# Fitting an antibody to a charged helix and its neighboring loop

How do you get a grip on a surface where charge and grease sit side by side? That was the problem posed by our target, a DUF4129 domain-containing protein from Amycolatopsis. The site combines a helix crowded with glutamates, arginines and leucines with a loop bearing tryptophan, valine and proline. Covering the nonpolar groups risks stripping water from the charged ones, which then need new partners.

Here is the target: MAYVAVCAGPLVGFWLASKLPRLADALVDHYRSRRPVPEGPPIERIAADLRRVRLALERIPPRAPALRRRATEQAYDALLAQACRAVGEPQWLDTVPEGLEHEAERLRVEESLHRCGILR

And here is the starting antibody Fv: VH: QVQLQETGGGLVQPGASMKLSCKASGFTFTNYYLYWVRQRPGQGLEWVAWIGVRFGKTDYNDKVKGRATITRDTSSNTAYLQMSSLTSEDTAVYYCARRASERSYWGQGTTVTVSS VL: DIVLTQTPLTLPVSPGQRATISCRASQSVSAPHYSFLQWYQQKPGQPPKLLVYWGSKLASGVPARFSGSGSGTDFTLTIHPVEPEDFATYFCQQSLGDTLTFGGGTKLEIK

Modelled complex:
Amino acid sequence: MAYVAVCAGPLVGFWLASKLPRLADALVDHYRSRRPVPEGPPIERIAADLRRVRLALERIPPRAPALRRRATEQAYDALLAQACRAVGEPQWLDTVPEGLEHEAERLRVEESLHRCGILR
Amino acid sequence: QVQLQETGGGLVQPGASMKLSCKASGFTFTNYYLYWVRQRPGQGLEWVAWIGVRFGKTDYNDKVKGRATITRDTSSNTAYLQMSSLTSEDTAVYYCARRASERSYWGQGTTVTVSS
Amino acid sequence: DIVLTQTPLTLPVSPGQRATISCRASQSVSAPHYSFLQWYQQKPGQPPKLLVYWGSKLASGVPARFSGSGSGTDFTLTIHPVEPEDFATYFCQQSLGDTLTFGGGTKLEIK
């Protein structure tokens, strides 16, 4: 298992402190070290799909129907979750209710995957 | 470090419009959402609007829906709040804020006074 | 909208004592692993400062004398022991869904 070297600093502190209940941290560390779980497509394919769907989200006109934006966001979130499963990173996009905190979790997951080299 | 600076406050007449600016620095602007919160003199805090910077998704307090517009310009790292049809009820200090879960960053606020 | 009701409106305490501030939501602000309820401190002429997020988690740099508890609709901020710098107004805030609402505030005053 290759760890990306994580520089000491505010970004690491924010990420580690902000999202995980303390009890879950111990369980996640245990499973991360013991369970390679590459399910579904190769990570390179997931990363390519993420880039494509992110571009599609950026190109949705501000006046487009809300259903189109929501459907594209759901596809993006599914890909984010899939990437997290492939690299063993935690995510709660499927449990945080739609709204402001869901938007915040999406951003946290994007930052996590960026640090893993999956998103730019 | 992380800084948010509001500008655009001042004295305005009833029925006029205003446009407030929130200049962001010290963080990757597109990785966060920003929100506006106002505080009337001697009163509590009231959320006005938020914007997700990356994709431009917005929402508004029902009290300002229809006369408020929140936007952003990623080239200048600036968010804007525009409101029309101002009344004395809109007199407040307007704060721009960014929140990560464990931290919250607020500007110093800009005061809007709507005189009758 | 989710209405947050804070009690008391004013809380006189002496330094060294325990202060307990309550926030009641008109509907649950909790999900299975999180409560979307924050606590802020505000001193005159300053913006609010985050103390507690997600019901019980202490924000960066906040002293351990602050603690949050509760779930569902009933939440509490506890300050023990109260220090002289803690005299301020405290607001609860919810972030469930698309909206943010704040409680009316509790002013912590020197007794």

All the structures and binding outcomes you will meet were computed, and none was measured. Residues are numbered sequentially along each chain. A script chose the swaps, and each design was compared with the parent sequence, meaning the best one up to that point. The starting antibody had no reliably predicted position on the target.

## The CDR loops of both chains

The first design paired heavy-chain R99L and E102D, both in CDR-H3, and it ranked lower than the parent sequence. One swap removed a positive charge and the other shortened an acid. Neither antibody docked convincingly, so contacts could not explain the drop.

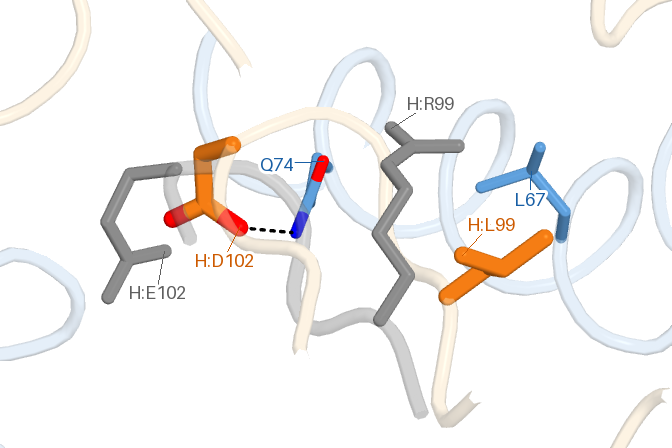
Heavy-chain R99L and E102D near target L67 and Q74, with the old binder laid onto the new pose; in the close-ups, old side chains are gray, new ones orange and target residues blue. Only one of the repeated predictions is pictured each time, with dashes for its possible hydrogen bonds; the text counts only contacts that most of the models share.

Next came heavy-chain R54H in CDR-H2, with light-chain Y53H in the framework and G97T in CDR-L3. The combination was computed to be unfavorable. It gave up an arginine's reach and a glycine's flexibility, but the placement stayed uncertain and the cause unknown.

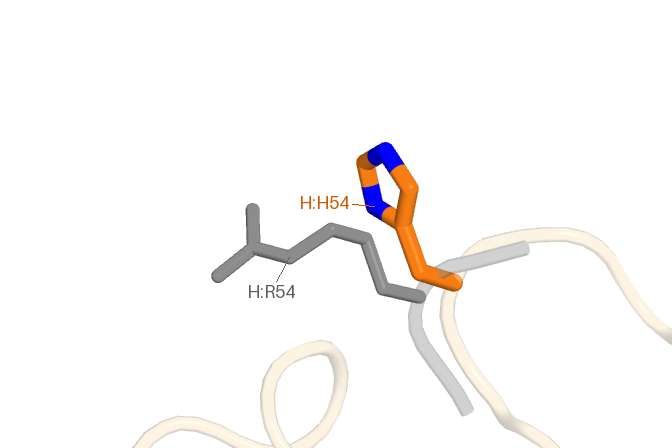
Heavy-chain R54H, with the old binder laid onto the new pose and no target residue near enough to draw.

Heavy-chain R54G, together with light-chain P32G in CDR-L1 and S95D in CDR-L3, also ranked lower. Glycines can loosen loops, although there was still no dependable interface against which to check that idea.

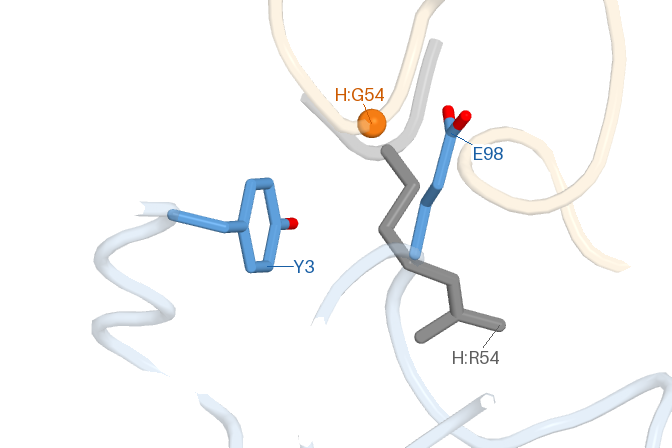
Heavy-chain R54G with target Y3 and E98, the old binder laid onto the new pose.

Then we had a lone swap in CDR-L1, light-chain Y34H, and it ranked higher. A credible pose now appeared, with the histidine resting against target W92, T95 and V96 and hydrogen bonding to T95. A smaller ring with polar nitrogens may have suited this partly nonpolar loop better than tyrosine did. This design became the parent sequence.

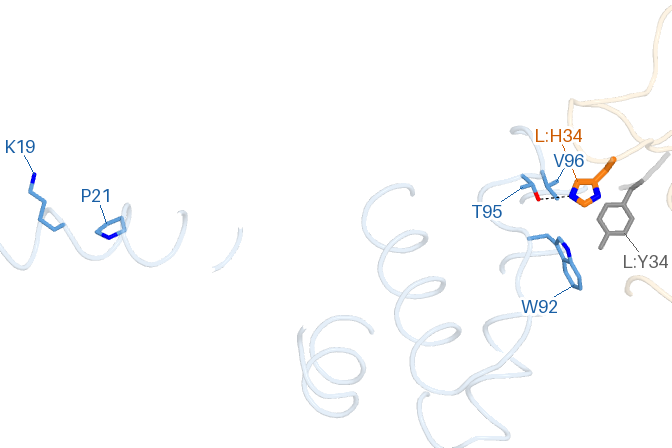
Light-chain Y34H among target W92, T95 and V96, with K19 and P21 also drawn.

## Around the target's glutamates

Heavy-chain S101L in CDR-H3 and light-chain W54F in CDR-L2 were together computed to be strongly unfavorable. The serine had only grazed target R108, whereas the tryptophan had lain against target V96 and E101 and hydrogen bonded to E101. Phenylalanine cannot donate that bond, and leucine brought nonpolar bulk to a charged neighborhood. Either could have been why the pose became unreliable.

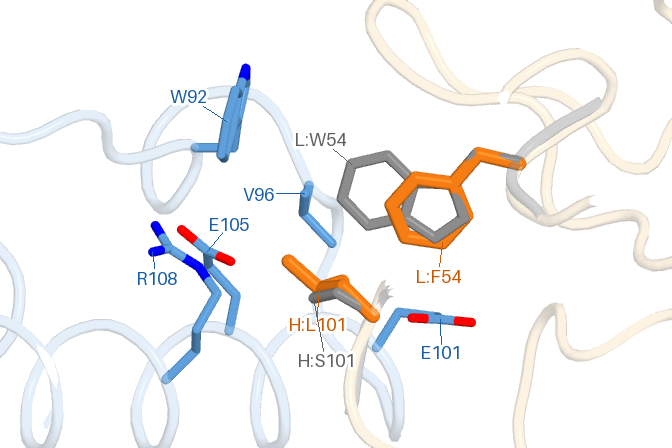
Heavy-chain S101L and light-chain W54F laid onto the earlier pose, with target W92, V96, E101, E105 and R108.

With light-chain Q38R in CDR-L1 and S95N, the design ranked far lower. The glutamine had been at the fringe of target E101, while the serine had nestled against that glutamate and hydrogen bonded to it. You might expect arginine to suit an acid, but no trustworthy pose survived. Perhaps the larger side chains did not fit.

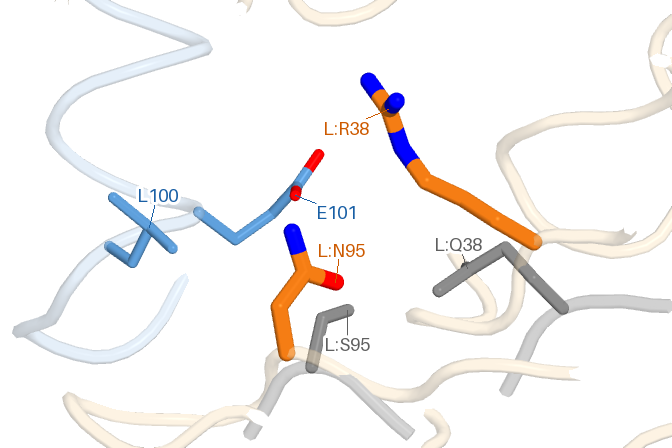
Light-chain Q38R and S95N beside target L100 and E101.

Heavy-chain K57N in CDR-H2, combined with light-chain S95K, ranked far lower too. The first swap removed a salt bridge to target E103, and the second replaced the small hydroxyl partner of target E101 with a long cation. Once again, offering that glutamate a positive charge did not keep the antibody in place.

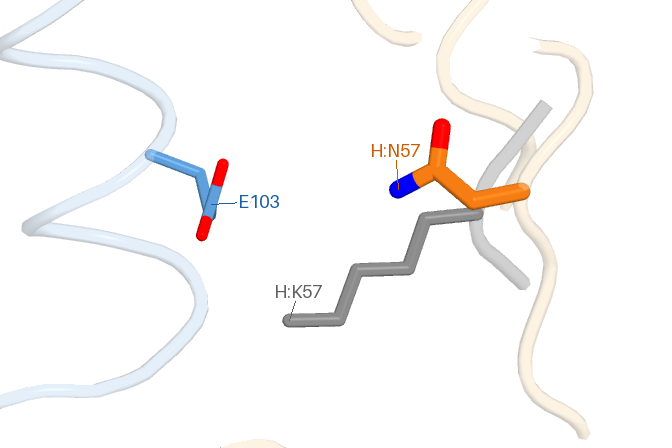
Heavy-chain K57N laid onto the earlier pose, next to target E103.

The pairing of heavy-chain Y33R in CDR-H1 with light-chain S95D was computed to be very unfavorable. The tyrosine had covered target L100, E103 and L107 and hydrogen bonded to E103, and the aspartate put an acid where serine had met target E101. The pose again became uncertain. Neutral, positive and negative replacements for light-chain S95 had now all fared poorly, suggesting a need for a small hydroxyl, though each came with another swap. The parent sequence still carried only light-chain Y34H.

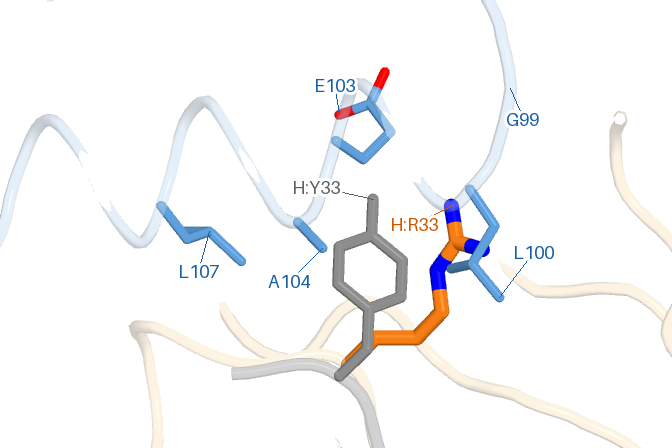
Heavy-chain Y33R laid onto the earlier pose, with target G99, L100, E103, A104 and L107.

## The heavy chain along the helix

Now consider heavy-chain G52V in CDR-H2, with A100T and E102D in CDR-H3. This design ranked far higher and became the parent sequence. None of the original residues had held a steady contact. Afterward, the threonine sat against target L107 and R108 and the aspartate against R108, while the valine still had no consistent partner.

The antibody also shifted. Heavy-chain R98 gained a salt bridge to target E111, heavy-chain S101 a backbone hydrogen bond with target A104, and heavy-chain F55 a contact with target R69. In exchange, heavy-chain Y33 left target L107, and heavy-chain R54 lost both its salt bridge to target E110 and an awkward closeness to the target's own R54. A better seating of CDR-H3 on the helix plausibly explained the gain, but no single swap could be credited. Notice that heavy-chain E102D had also been in the first design, in different company.

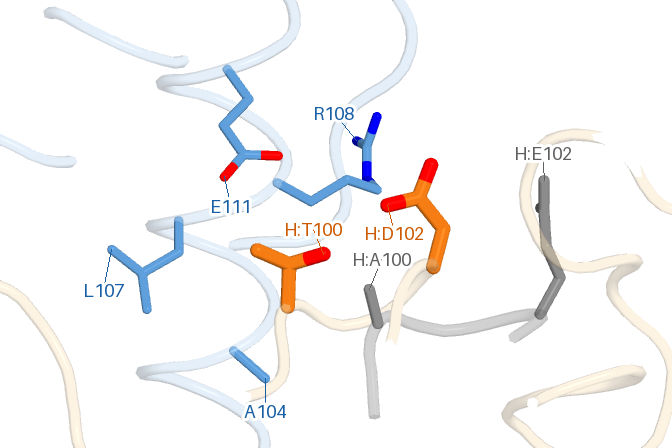
Heavy-chain A100T and E102D with target A104, L107, R108 and E111.

Heavy-chain N31G in CDR-H1, alongside light-chain H34N, left the ranking essentially level. Glycine skimmed target L107 just as asparagine had. On the light chain, the histidine's contacts with target W92, T95 and V96 disappeared, and the antibody adopted a different pose. So that histidine, helpful earlier, was apparently dispensable in this arrangement. The parent sequence stayed as it was.

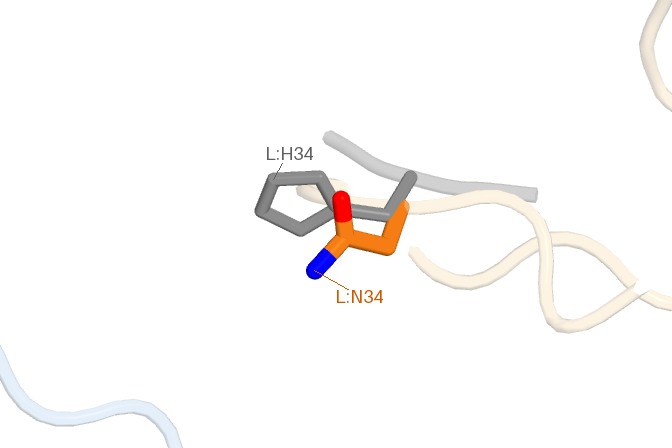
Light-chain H34N, with the old binder laid onto the new pose and no target residue within drawing range.

The design with heavy-chain Y32R in CDR-H1 and T100N was computed to be roughly neutral. The tyrosine had leaned on target L107 and hydrogen bonded to E111, while the arginine only brushed them. The asparagine gave up the threonine's hold on target L107 and R108, and the salt bridge from heavy-chain R98 went too. As the pose shifted, however, heavy-chain Y33 regained target L107 and heavy-chain W50 and V52 reached target E103, which may have compensated. Neither swap was kept.

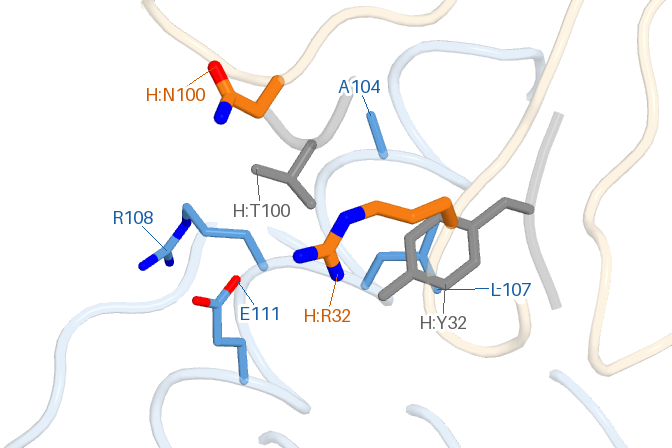
Heavy-chain Y32R and T100N near target A104, L107, R108 and E111.

Heavy-chain V53D in CDR-H2 and S101T in CDR-H3 were computed to be favorable, giving us a new parent sequence. The threonine preserved serine's backbone bond with target A104, its hydrogen bond to E105 and its contact with R108, and it also bonded to the backbone of A104 and E105. The aspartate settled against target E103, where valine had made no steady contact. Neighboring acids should repel, so charge did not explain the improvement. Elsewhere, heavy-chain T28 reached target H114 and heavy-chain V52 met target E103, while light-chain W54 and K57 lost touch with target E105 and W92, respectively.

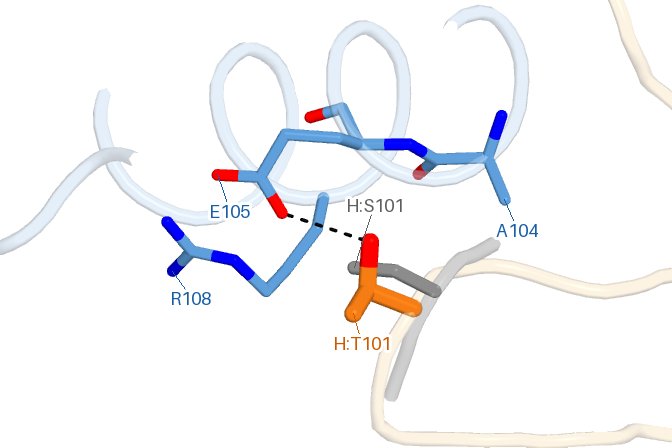
Heavy-chain S101T beside target A104, E105 and R108.

## Across the wider footprint

Changing aromatic residues through heavy-chain Y32D and Y33F and light-chain W54F produced a design that ranked much lower. Heavy-chain position 32 stayed marginal to target L107, and F33 kept the tyrosine's contacts with target L100 and A104. The clearest local loss was on the light chain, where tryptophan had spanned target W92 and V96 and bonded to E101, and phenylalanine hardly reached E101.

The pose moved as well, breaking the contacts of heavy-chain T28, F29 and R54 with target H114, E111 and L57, respectively. New salt bridges from heavy-chain K57 to target E73 and E103 evidently did not make up for the damage. The lost tryptophan was a reasonable suspect, though it was not the only change.

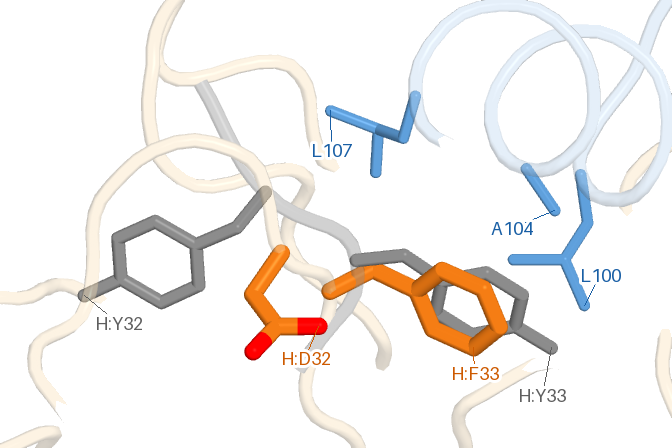
Heavy-chain Y32D and Y33F with target L100, A104 and L107.

Reversing an earlier swap with heavy-chain T101S made little difference to the ranking. Serine reproduced the threonine's bonds with target A104 and E105 and its contact with R108, and light-chain W54 and K57 recovered their lost contacts. The hydroxyl and backbone therefore seemed to matter more than the methyl group. This also pointed tentatively to heavy-chain V53D as the source of the earlier gain. The parent sequence kept its threonine.

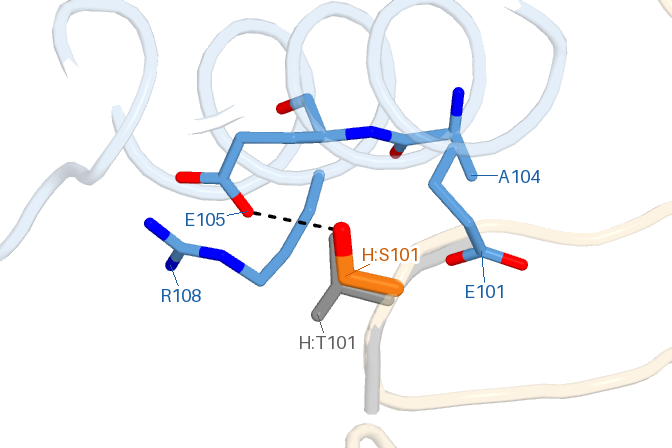
Heavy-chain T101S with target E101, A104, E105 and R108.

Heavy-chain R103T, in CDR-H3, ranked about even with the parent sequence and was not adopted. The arginine had stood near the similarly charged target R115, and threonine made no lasting contact. Any repulsion was probably mild, perhaps screened by water.

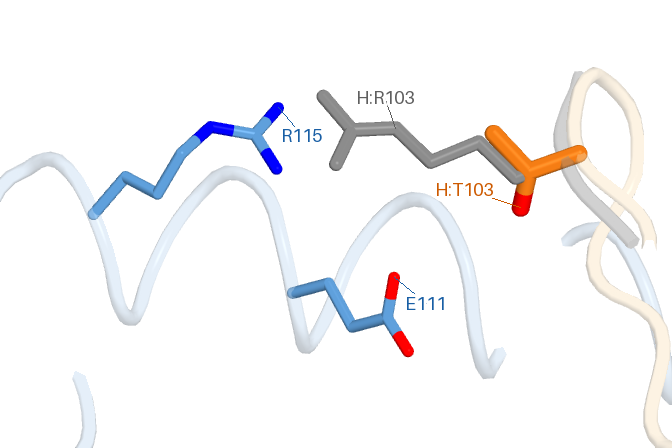
Heavy-chain R103T near target E111 and R115.

Light-chain L100V, in CDR-L3, was computed to be neither favorable nor unfavorable. The leucine had rested against the target's own L100, which the shorter valine only grazed. That contact seemed to contribute little, and the leucine stayed.

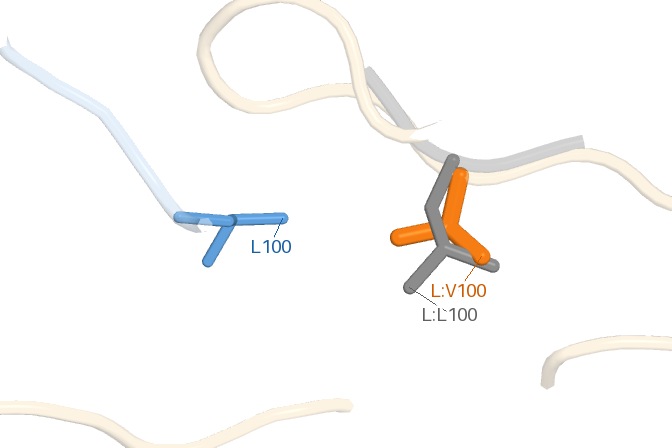
Light-chain L100V opposite target L100.

Heavy-chain D53R with light-chain W54R ranked far lower. On charge alone you might have liked both: one removed the acid beside target E103, and the other formed a salt bridge with target E105. But heavy-chain R53 found no steady partner, and light-chain R54 surrendered the tryptophan's contacts with target W92 and V96 and its bond to E101. Heavy-chain T28 also left target H114, while heavy-chain R54 and F55 picked up target R54 and E58. The new ion pair was apparently a poor trade for the close fit that was lost.

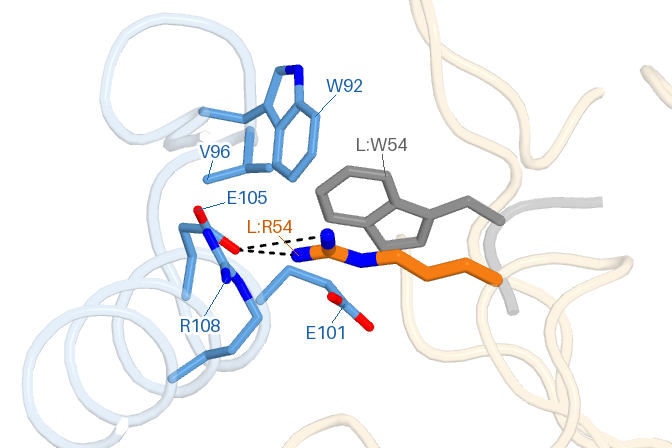
Light-chain W54R among target W92, V96, E101, E105 and R108.

## The interface as a whole

The best design overall was the one that introduced heavy-chain V53D and S101T, on top of heavy-chain G52V, A100T and E102D and light-chain Y34H. It ranked far higher than the starting antibody and had a confidently predicted interface.

Its sequence was: VH: QVQLQETGGGLVQPGASMKLSCKASGFTFTNYYLYWVRQRPGQGLEWVAWIVDRFGKTDYNDKVKGRATITRDTSSNTAYLQMSSLTSEDTAVYYCARRTTDRSYWGQGTTVTVSS VL: DIVLTQTPLTLPVSPGQRATISCRASQSVSAPHHSFLQWYQQKPGQPPKLLVYWGSKLASGVPARFSGSGSGTDFTLTIHPVEPEDFATYFCQQSLGDTLTFGGGTKLEIK

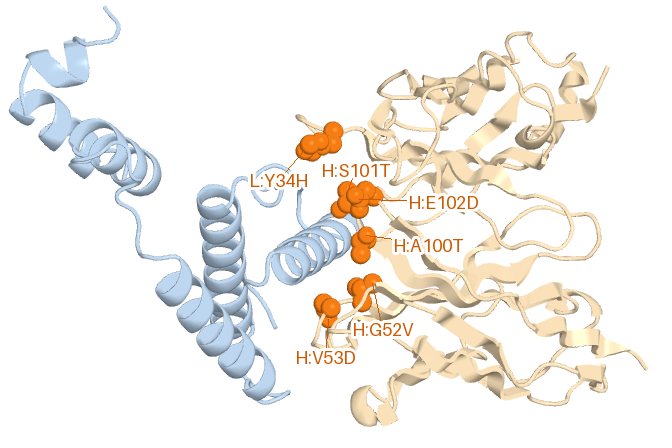
The final complex, with the target pale blue, the binder pale orange and side chains that differ from the start as orange spheres.

So what did this target want? Along the helix, the predictions favored compact polar residues at heavy-chain positions 100 to 102, facing target A104, E105, L107 and R108, with either serine or threonine at 101. They supported an aromatic ring at heavy-chain 33 over target L100 and A104, and valine and aspartate at heavy-chain 52 and 53 beside target E103. Heavy-chain F29, R54 and F55 extended the modelled footprint, although their individual worth was not established.

At the target's loop and E101, the predictions favored light-chain W54, a broad ring that also donates a hydrogen bond, and the small hydroxyl of light-chain S95, with heavy-chain R99 supplying a salt bridge. Histidine was preferred to tyrosine at light-chain 34, though asparagine was tolerated later. Heavy-chain 103 and light-chain 100 each accepted a smaller residue.

The predictions argued against replacing light-chain W54 or S95, with the caution that neither was ever changed alone. They also discouraged adding lysine or arginine simply because glutamates were nearby. At this site, the favored designs appeared to owe more to close fit and well-placed hydrogen bonds than to matching charges.